Substitutions in a nanobody against TrmB

The nanobody covers a surface of helices and loops, rich in aromatic and aliphatic side chains, on the sugar-specific transcriptional regulator TrmB from an unclassified Methanoregula. Nothing here is measured: every structure and outcome is a computed prediction.

Target sequence: MESGELTYLSDEQETYVRLLRAAVPRDSDSRALVYILYNPGSTSKEIFLGTGICFGTLSLALGRLGEQGWWDRGSS

Starting binder: QVQLQESGGGLVQAGGSLRLSCAASGSTNSPNRWGWYRQAPGKQRELVAVIVRFILVEADSVKGRFTISRDNAKNTVYLQMDSLRPEDTAVYYCNALFGSYGSYKYWGQGTQVTVSS

Structure prediction before any mutation:
Amino acid sequence: MESGELTYLSDEQETYVRLLRAAVPRDSDSRALVYILYNPGSTSKEIFLGTGICFGTLSLALGRLGEQGWWDRGSS
Amino acid sequence: QVQLQESGGGLVQAGGSLRLSCAASGSTNSPNRWGWYRQAPGKQRELVAVIVRFILVEADSVKGRFTISRDNAKNTVYLQMDSLRPEDTAVYYCNALFGSYGSYKYWGQGTQVTVSS
């Protein structure tokens, strides 16, 4: 699959989105986190393409995840 | 500055067990996230198991067979691998994320696990 097309989380990953909502209640945040756990070192663009979260929402989600220690903000 | 060193890999018969360890040196803080990933020849690196805070994420292919655990006092993460199968053959890498904002991400050098039939 060529870069630049939206992809979606797998069924396994969607299960963890639902489970992680207890700790990370925002849907955008839990989706971004799950993507990151499965794809460490991903750039913001790769996270966008893998989740479908628009850049504005994703920027806020990554900010919150970074502040809470879920994500390595410096490696994107 | 921080270095991760995996150990515990080797050759094992199918149905057997191994325990991997990964120790972090060069930091006084415990990581926010520990992960085990693996890469078989010709395949992409894949998630095996991750601990982030108190939440466990495990790949479906290893659920019920592998257990991730941590010892914060030793700055070490473990992967107990039971009921091993030939398809578990891979280089296993540990990954750790340090800091309040996750500013530092580190990878180990990898340890080979080979499961013979």

Numbering runs sequentially along each chain, with no antibody scheme. At the start, the binder's CDR2 lies against target Tyr16, Leu20, Tyr38 and Trp70, its framework meets target Glu12, Leu37 and Pro40, and CDR1 and CDR3 reach the region around the target's Trp70 loop. Each variant is built on, and compared with, the baseline, meaning the best design so far.

The first variant is Glu58Tyr + Lys105Glu. Binder Glu58 hydrogen-bonds through its backbone to target Tyr16, while binder Lys105 grazes target Pro40, Gly41, Asp72 and Ser75. The prediction is that it binds the target far worse. No reliable pose emerges. A new negative charge near target Asp72 could be unfavorable, but either substitution may be responsible.

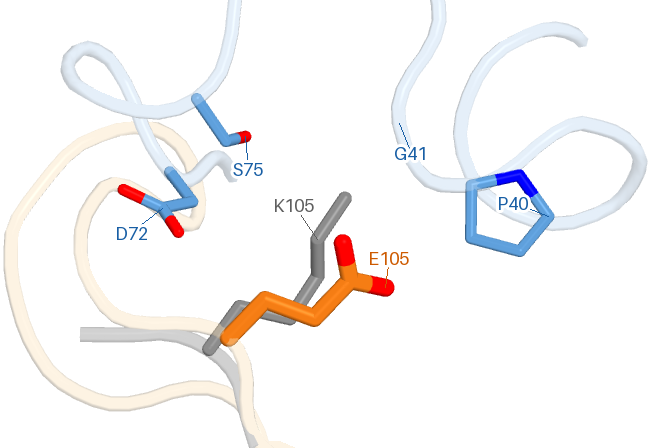
Lys105Glu laid onto the baseline pose near target Pro40, Gly41, Asp72 and Ser75, with the old side chain gray, the new one orange and target residues blue. These views use one predicted model apiece and draw its polar contacts as dashes; the text follows the consensus of the predictions, so the two can differ.

Consider Val52Asn + Arg53Leu. Both original CDR2 residues rest on target Trp70, and the arginine also hydrogen-bonds to the backbone of target Gln68. Relative to the baseline, predicted affinity is sharply lowered, and the binder cannot be placed with confidence. Asparagine may be too polar for this spot, and leucine cannot make the arginine's bond.

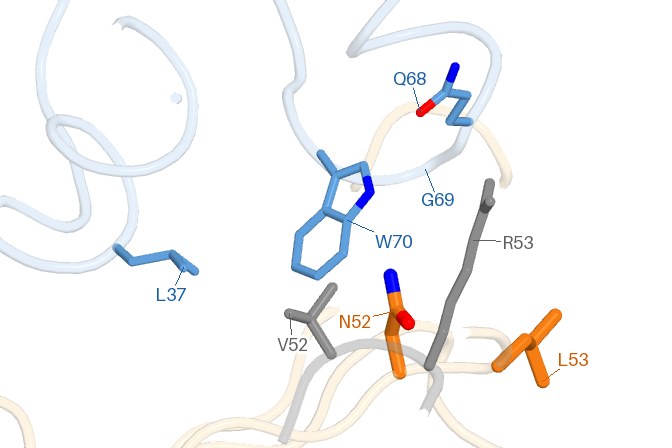
Val52Asn + Arg53Leu with target Leu37, Gln68, Gly69 and Trp70.

Val52Asn + Gly102Arg changes the same valine on target Trp70, plus a CDR3 glycine that brushes target Asp72. Were the binder to take on this pair, the expected result would be a large loss of binding. Again the pose is uncertain. Val52Asn is common to both losses, suggesting that this position needs a nonpolar side chain.

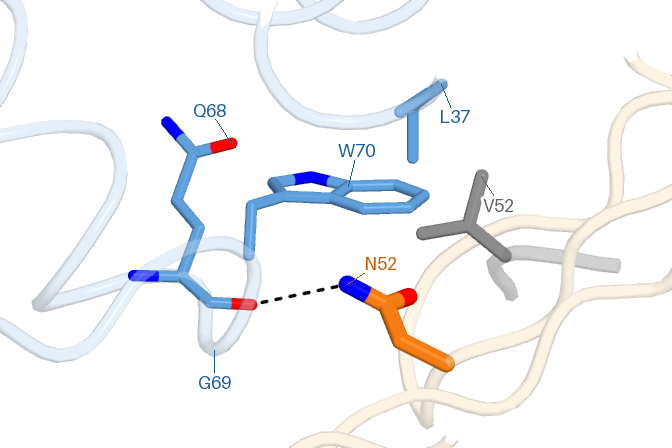
Val52Asn with target Leu37, Gln68, Gly69 and Trp70.

Consider Gly99Ser + Lys105Asn, where the glycine skims target Gly69 and the lysine lightly meets target Pro40, Gly41, Asp72 and Ser75. This pair tends to improve modelled binding. Binder Ser99 now sits against target Gly69, and binder Asn105 only grazes target Gly41 and Asp72. Serine may fill a small gap, though the credit cannot be divided. This variant becomes the baseline.

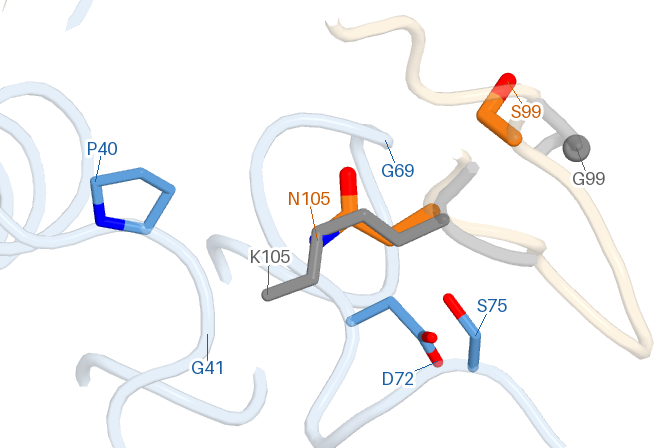
Gly99Ser + Lys105Asn with target Pro40, Gly41, Gly69, Asp72 and Ser75.

Glu58Ile + Ala59Leu replaces the glutamate whose backbone bonds to target Tyr16 and an alanine just touching target Glu12. In this binder, the pair reduces predicted binding. Both contacts survive, and binder Arg45 gains a hydrogen bond to the backbone of target Pro40, but binder Lys63 loses its bond to target Tyr16. The glutamate may have helped position that lysine.

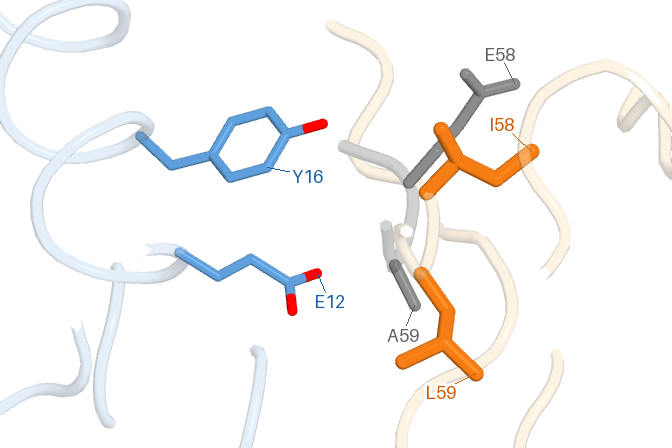
Glu58Ile + Ala59Leu with target Glu12 and Tyr16.

In Arg53Trp + Ser103Lys, the outgoing arginine engages target Gln68 and Trp70, and the serine leans on target Asp72. The computed verdict is that this variant binds far worse, with no dependable pose. Like leucine earlier, tryptophan may be a poor substitute for a long, flexible hydrogen-bond donor, although the lysine could also contribute.

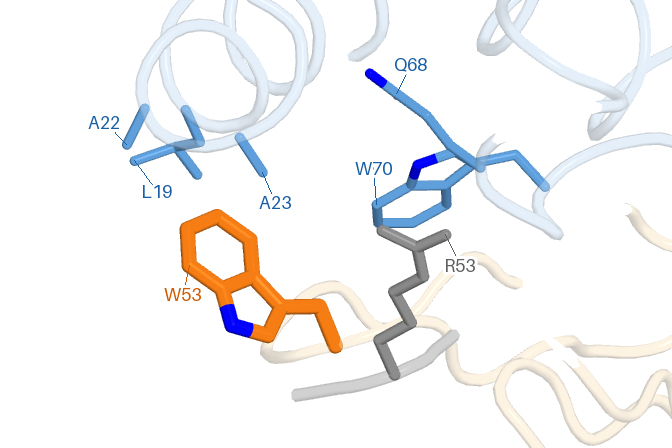
Arg53Trp with target Leu19, Ala22, Ala23, Gln68 and Trp70.

Consider Val57Ala + Glu58Tyr. Binder Val57 nestles against target Tyr16 and Tyr38, beside the backbone bond from binder Glu58 to Tyr16. Predicted affinity falls far below the baseline, and no clear pose forms. Alanine would offer the two rings less surface, but Glu58Tyr also appeared in an earlier large loss.

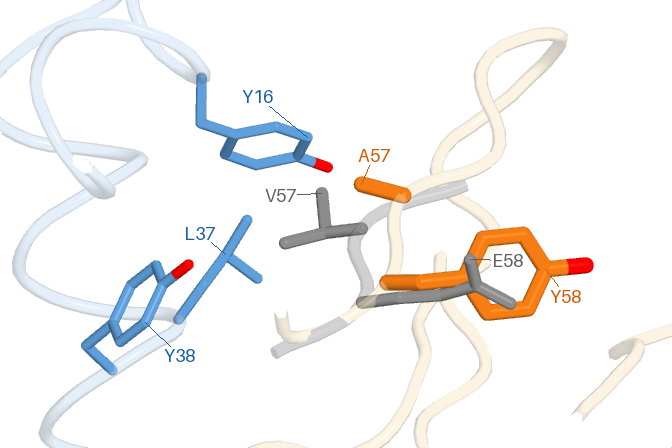
Val57Ala + Glu58Tyr with target Tyr16, Leu37 and Tyr38.

Ile55Ser + Ser99His alters an isoleucine lying on target Leu20 and Trp70 and the serine against target Gly69. Adopting it would bring a large predicted loss of binding. The pose shifts: binder Ser55 keeps only Trp70, and binder His99 just reaches target Asp72. Binder Arg33 and Val50 gain packing, but binder Arg53 leaves target Gln68 and Trp70, and binder Val57 leaves target Tyr38. Removing a large hydrophobic side chain plausibly loosens CDR2.

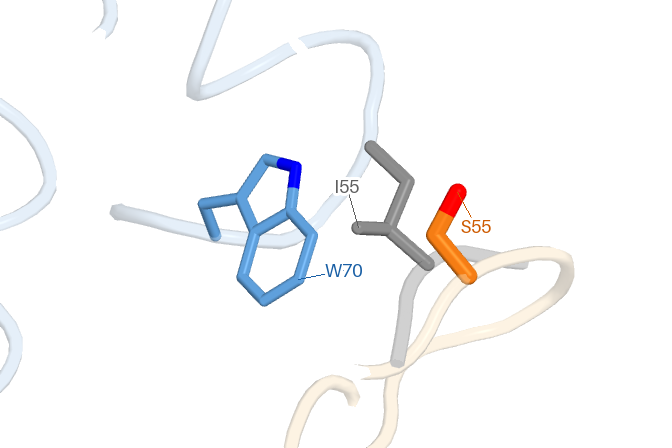
Ile55Ser with target Trp70, the old binder laid onto the new pose.

Consider Leu56Ile + Ser99Thr, where the leucine grazes target Tyr16 and the serine rests on target Gly69. This pair tends to leave modelled binding about where it is. Binder Ile56 keeps the light touch, while binder Thr99 has no lasting target contact, so the serine's packing seems dispensable. The baseline stays.

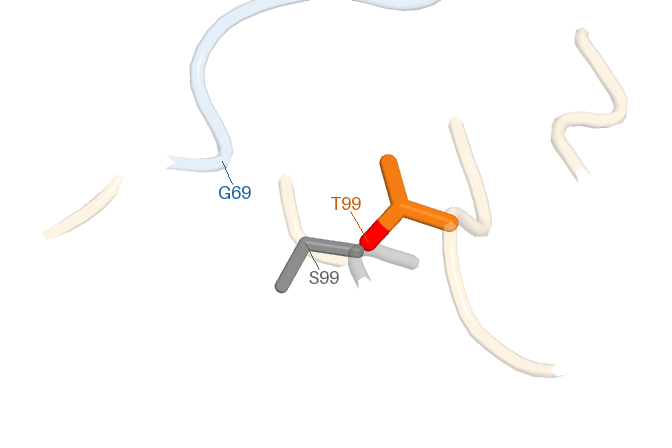
Ser99Thr with target Gly69.

Val57Met + Ser99Leu changes the valine against target Tyr16 and Tyr38 and the serine on target Gly69. Here the pair greatly reduces predicted binding. In a shifted pose, binder Met57 adds target Leu37 and binder Leu99 meets target Trp71. However, binder Leu47, Lys63 and Leu97 lose their contacts with target Leu37, Tyr16 and Trp71, respectively. The longer side chains may gain contacts by displacing their neighbors.

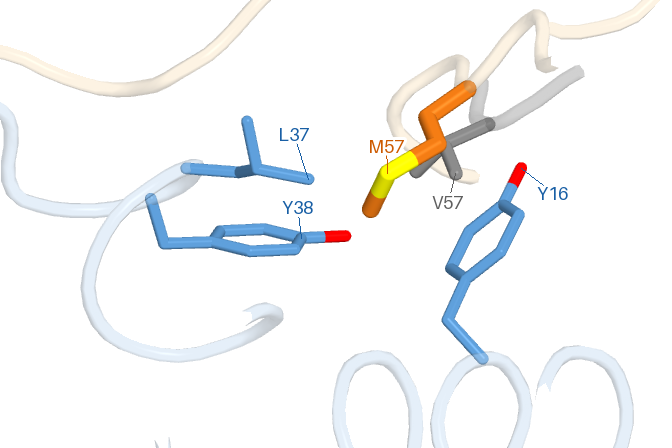
Val57Met with target Tyr16, Leu37 and Tyr38.

Asn32His + Val57Phe pairs a change in CDR1, where the asparagine brushes target Gly69, with another at the valine on target Tyr16 and Tyr38. As modelled, it binds the target far worse and finds no convincing pose. Phenylalanine may be too bulky beside the tyrosines, though the histidine's share is unknown.

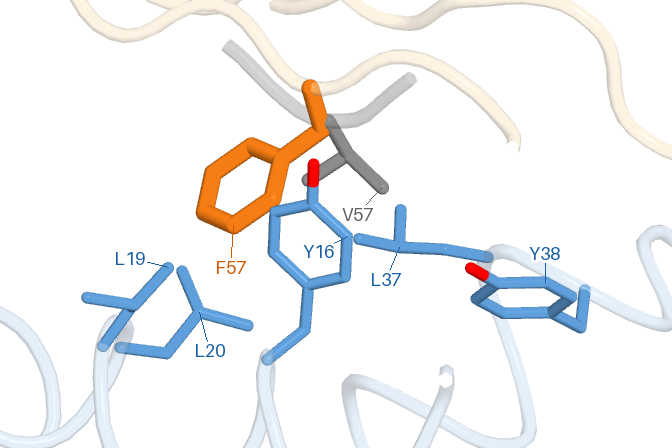
Val57Phe laid onto the baseline pose, with target Tyr16, Leu19, Leu20, Leu37 and Tyr38.

Consider Val57Thr + Leu97Phe. The valine contacts the same two target tyrosines, and the CDR3 leucine lies on target Trp71. Against the baseline, computed affinity is much lower, and the pose is unresolved. Threonine has nearly valine's shape, so its hydroxyl may be unwelcome here, or the rigid phenylalanine may fit the target's loop poorly.

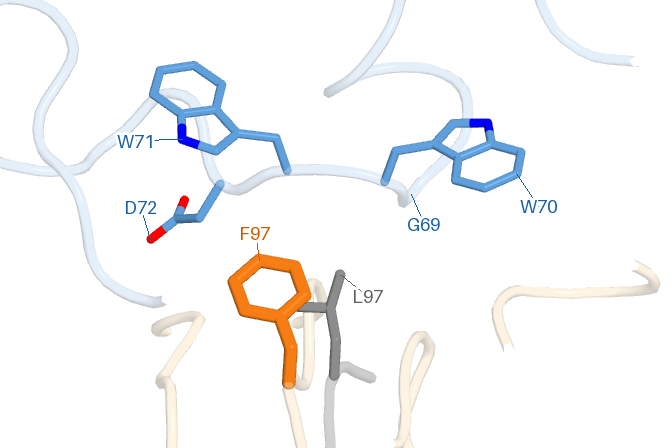
Leu97Phe with target Gly69, Trp70, Trp71 and Asp72.

Val57Ala + Asn105Pro trims that tyrosine-facing valine and replaces an asparagine at the fringe of target Gly41 and Asp72. Were the binder to carry both, predicted binding would drop steeply. No trustworthy pose results. Proline may distort CDR3, but smaller, larger and more polar replacements of binder Val57 have all accompanied large losses, suggesting a close nonpolar fit.

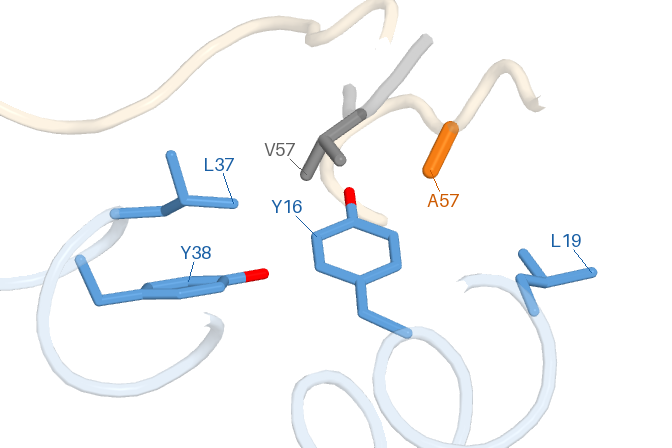
Val57Ala with target Tyr16, Leu19, Leu37 and Tyr38.

Consider Ser99Tyr + Asn105Gln, with the serine on target Gly69 and the asparagine grazing target Gly41 and Asp72. The pair is expected to leave binding roughly unchanged. Binder Tyr99 still lies on Gly69, and binder Gln105 brushes target Pro40, Ser75 and Ser76. Position 99 apparently has room for a ring, so bulk alone is unlikely to explain the histidine and leucine variants. The baseline is retained.

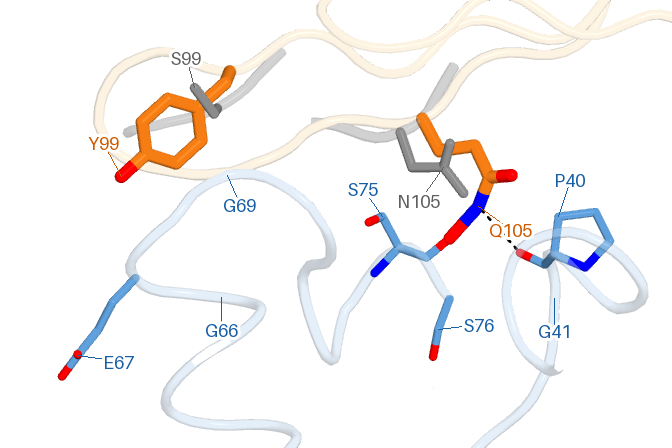
Ser99Tyr + Asn105Gln with target Pro40, Gly41, Glu67, Gly69, Ser75 and Ser76.

Arg33Leu + Leu97Arg replaces an arginine hydrogen-bonded to the backbone of target Trp70 and the leucine on target Trp71. In this binder, the exchange boosts predicted binding. The pose shifts, and both new side chains pack against Trp70. Binder Asn32 gains a bond to the backbone of target Gln68, binder Arg53 moves its bond from that backbone to the side chain, and binder Val50 meets target Leu37. Relocating the arginine may let the binder enclose the tryptophan more snugly. The pair joins the baseline.

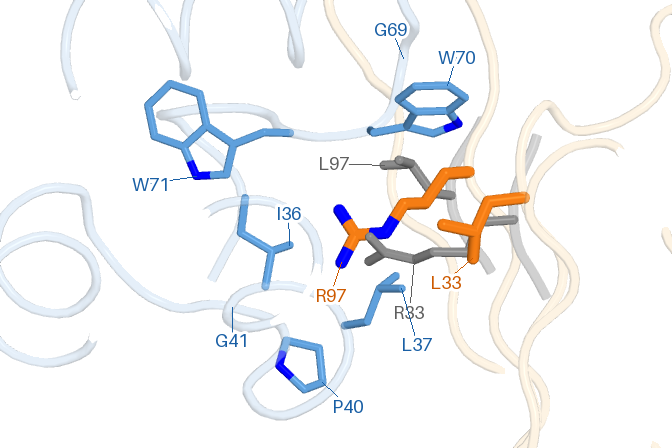
Arg33Leu + Leu97Arg with target Ile36, Leu37, Pro40, Gly69, Trp70 and Trp71.

Phe98Val + Tyr104Thr removes two CDR3 rings that only skim target Gly69 and Asp72, respectively. This variant is predicted to bind the target better. Binder Val98 still grazes Gly69, and binder Thr104 now rests on it. Elsewhere, binder Asn32 both packs against and hydrogen-bonds to target Trp70, and binder Ile55 reaches target Ala23. Smaller side chains may let the loops settle closer. Both substitutions are carried forward.

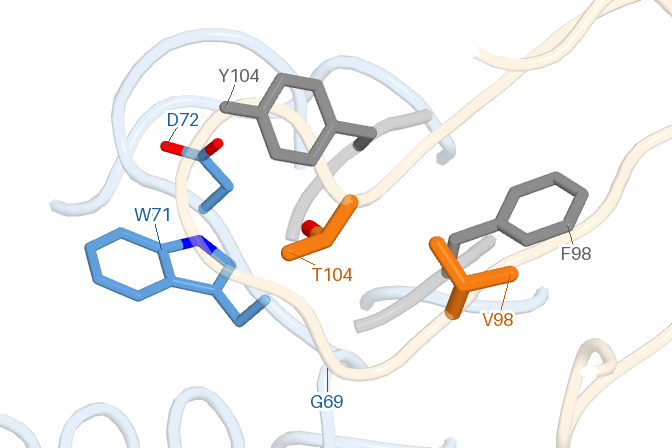
Phe98Val + Tyr104Thr with target Gly69, Trp71 and Asp72.

Consider Leu56Met + Ser103Glu, at binder residues that lightly touch target Tyr16 and Asp72, respectively. Relative to the baseline, modelled affinity is lowered. Binder Met56 has no stable contact, and binder Glu103 grazes target Ser75. Packing appears at target Ala23 and Leu33, but binder Val57 loses target Tyr38 and binder Lys63 loses target Tyr16. Those losses, or repulsion from target Asp72, may outweigh the gains.

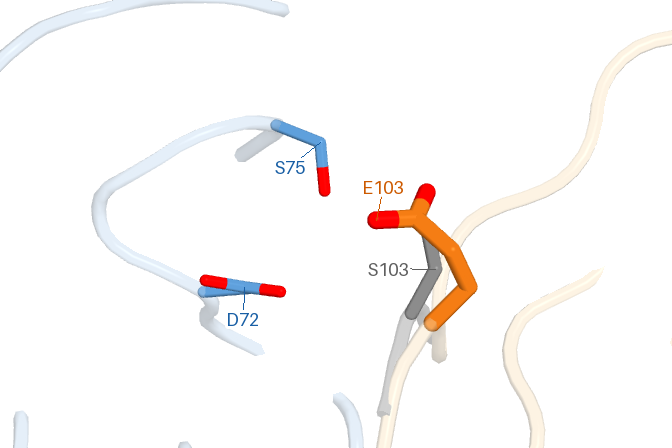
Ser103Glu with target Asp72 and Ser75.

Asn32Lys + Thr104Tyr changes the asparagine bonded to target Trp70 and the Gln68 backbone, and the threonine on target Gly69. Taking it on would mean a predicted loss of binding. Binder Lys32 keeps the backbone bond and packs on Gly69 and Trp70, but no longer bonds to the tryptophan, while binder Tyr104 makes no consistent contact. Despite some new packing, bonds from binder Arg53 to target Gln68 and binder Ser99 to the target Glu67 backbone also vanish. The larger residues probably disturb this polar network.

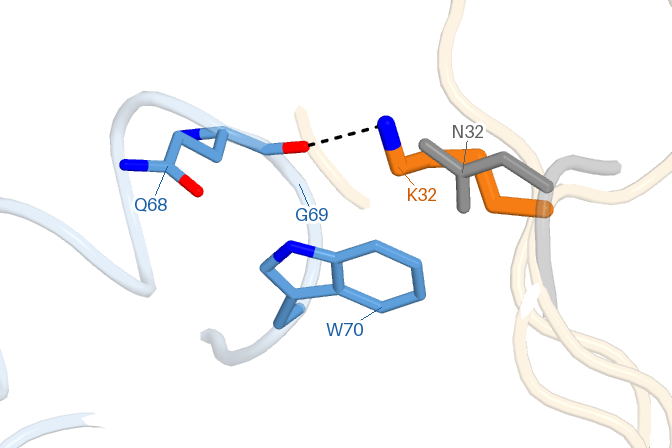
Asn32Lys with target Gln68, Gly69 and Trp70.

The best design overall carries Arg33Leu + Leu97Arg + Phe98Val + Gly99Ser + Tyr104Thr + Lys105Asn. It is predicted to bind far better than the start, with a confidently modelled interface.

Final binder: QVQLQESGGGLVQAGGSLRLSCAASGSTNSPNLWGWYRQAPGKQRELVAVIVRFILVEADSVKGRFTISRDNAKNTVYLQMDSLRPEDTAVYYCNARVSSYGSTNYWGQGTQVTVSS

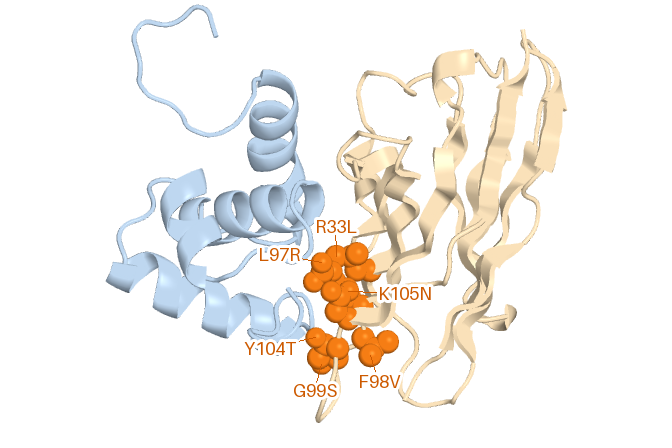
The final complex, with the target pale blue, the binder pale orange and side chains that differ from the start as orange spheres.

Because substitutions came in pairs, preferences at single positions remain inferences. The predictions favor nonpolar binder residues on the target's hydrophobic face: Val57 against Tyr16, Leu20 and Tyr38, Ile55 against Leu20 and Ala23, and Leu33 and Val52 against Trp70. Binder Tyr37, Leu47, Val50 and Trp107, never varied, cover target Leu37 and Pro40.

Around the target's Trp70 loop, they favor well-placed hydrogen-bond donors. Binder Asn32 and Arg53 engage Gln68, and binder Arg97 lies on Trp70 while bonding to its backbone and that of Ser76. Compact side chains suit binder positions 98 and 104, while 99 and 105 allow some variety.

The predictions argue against replacing binder Val57 or Glu58, making positions 52 or 55 polar, trading Arg53 for a hydrophobic residue, adding acids near target Asp72, or breaking the bond between binder Lys63 and target Tyr16.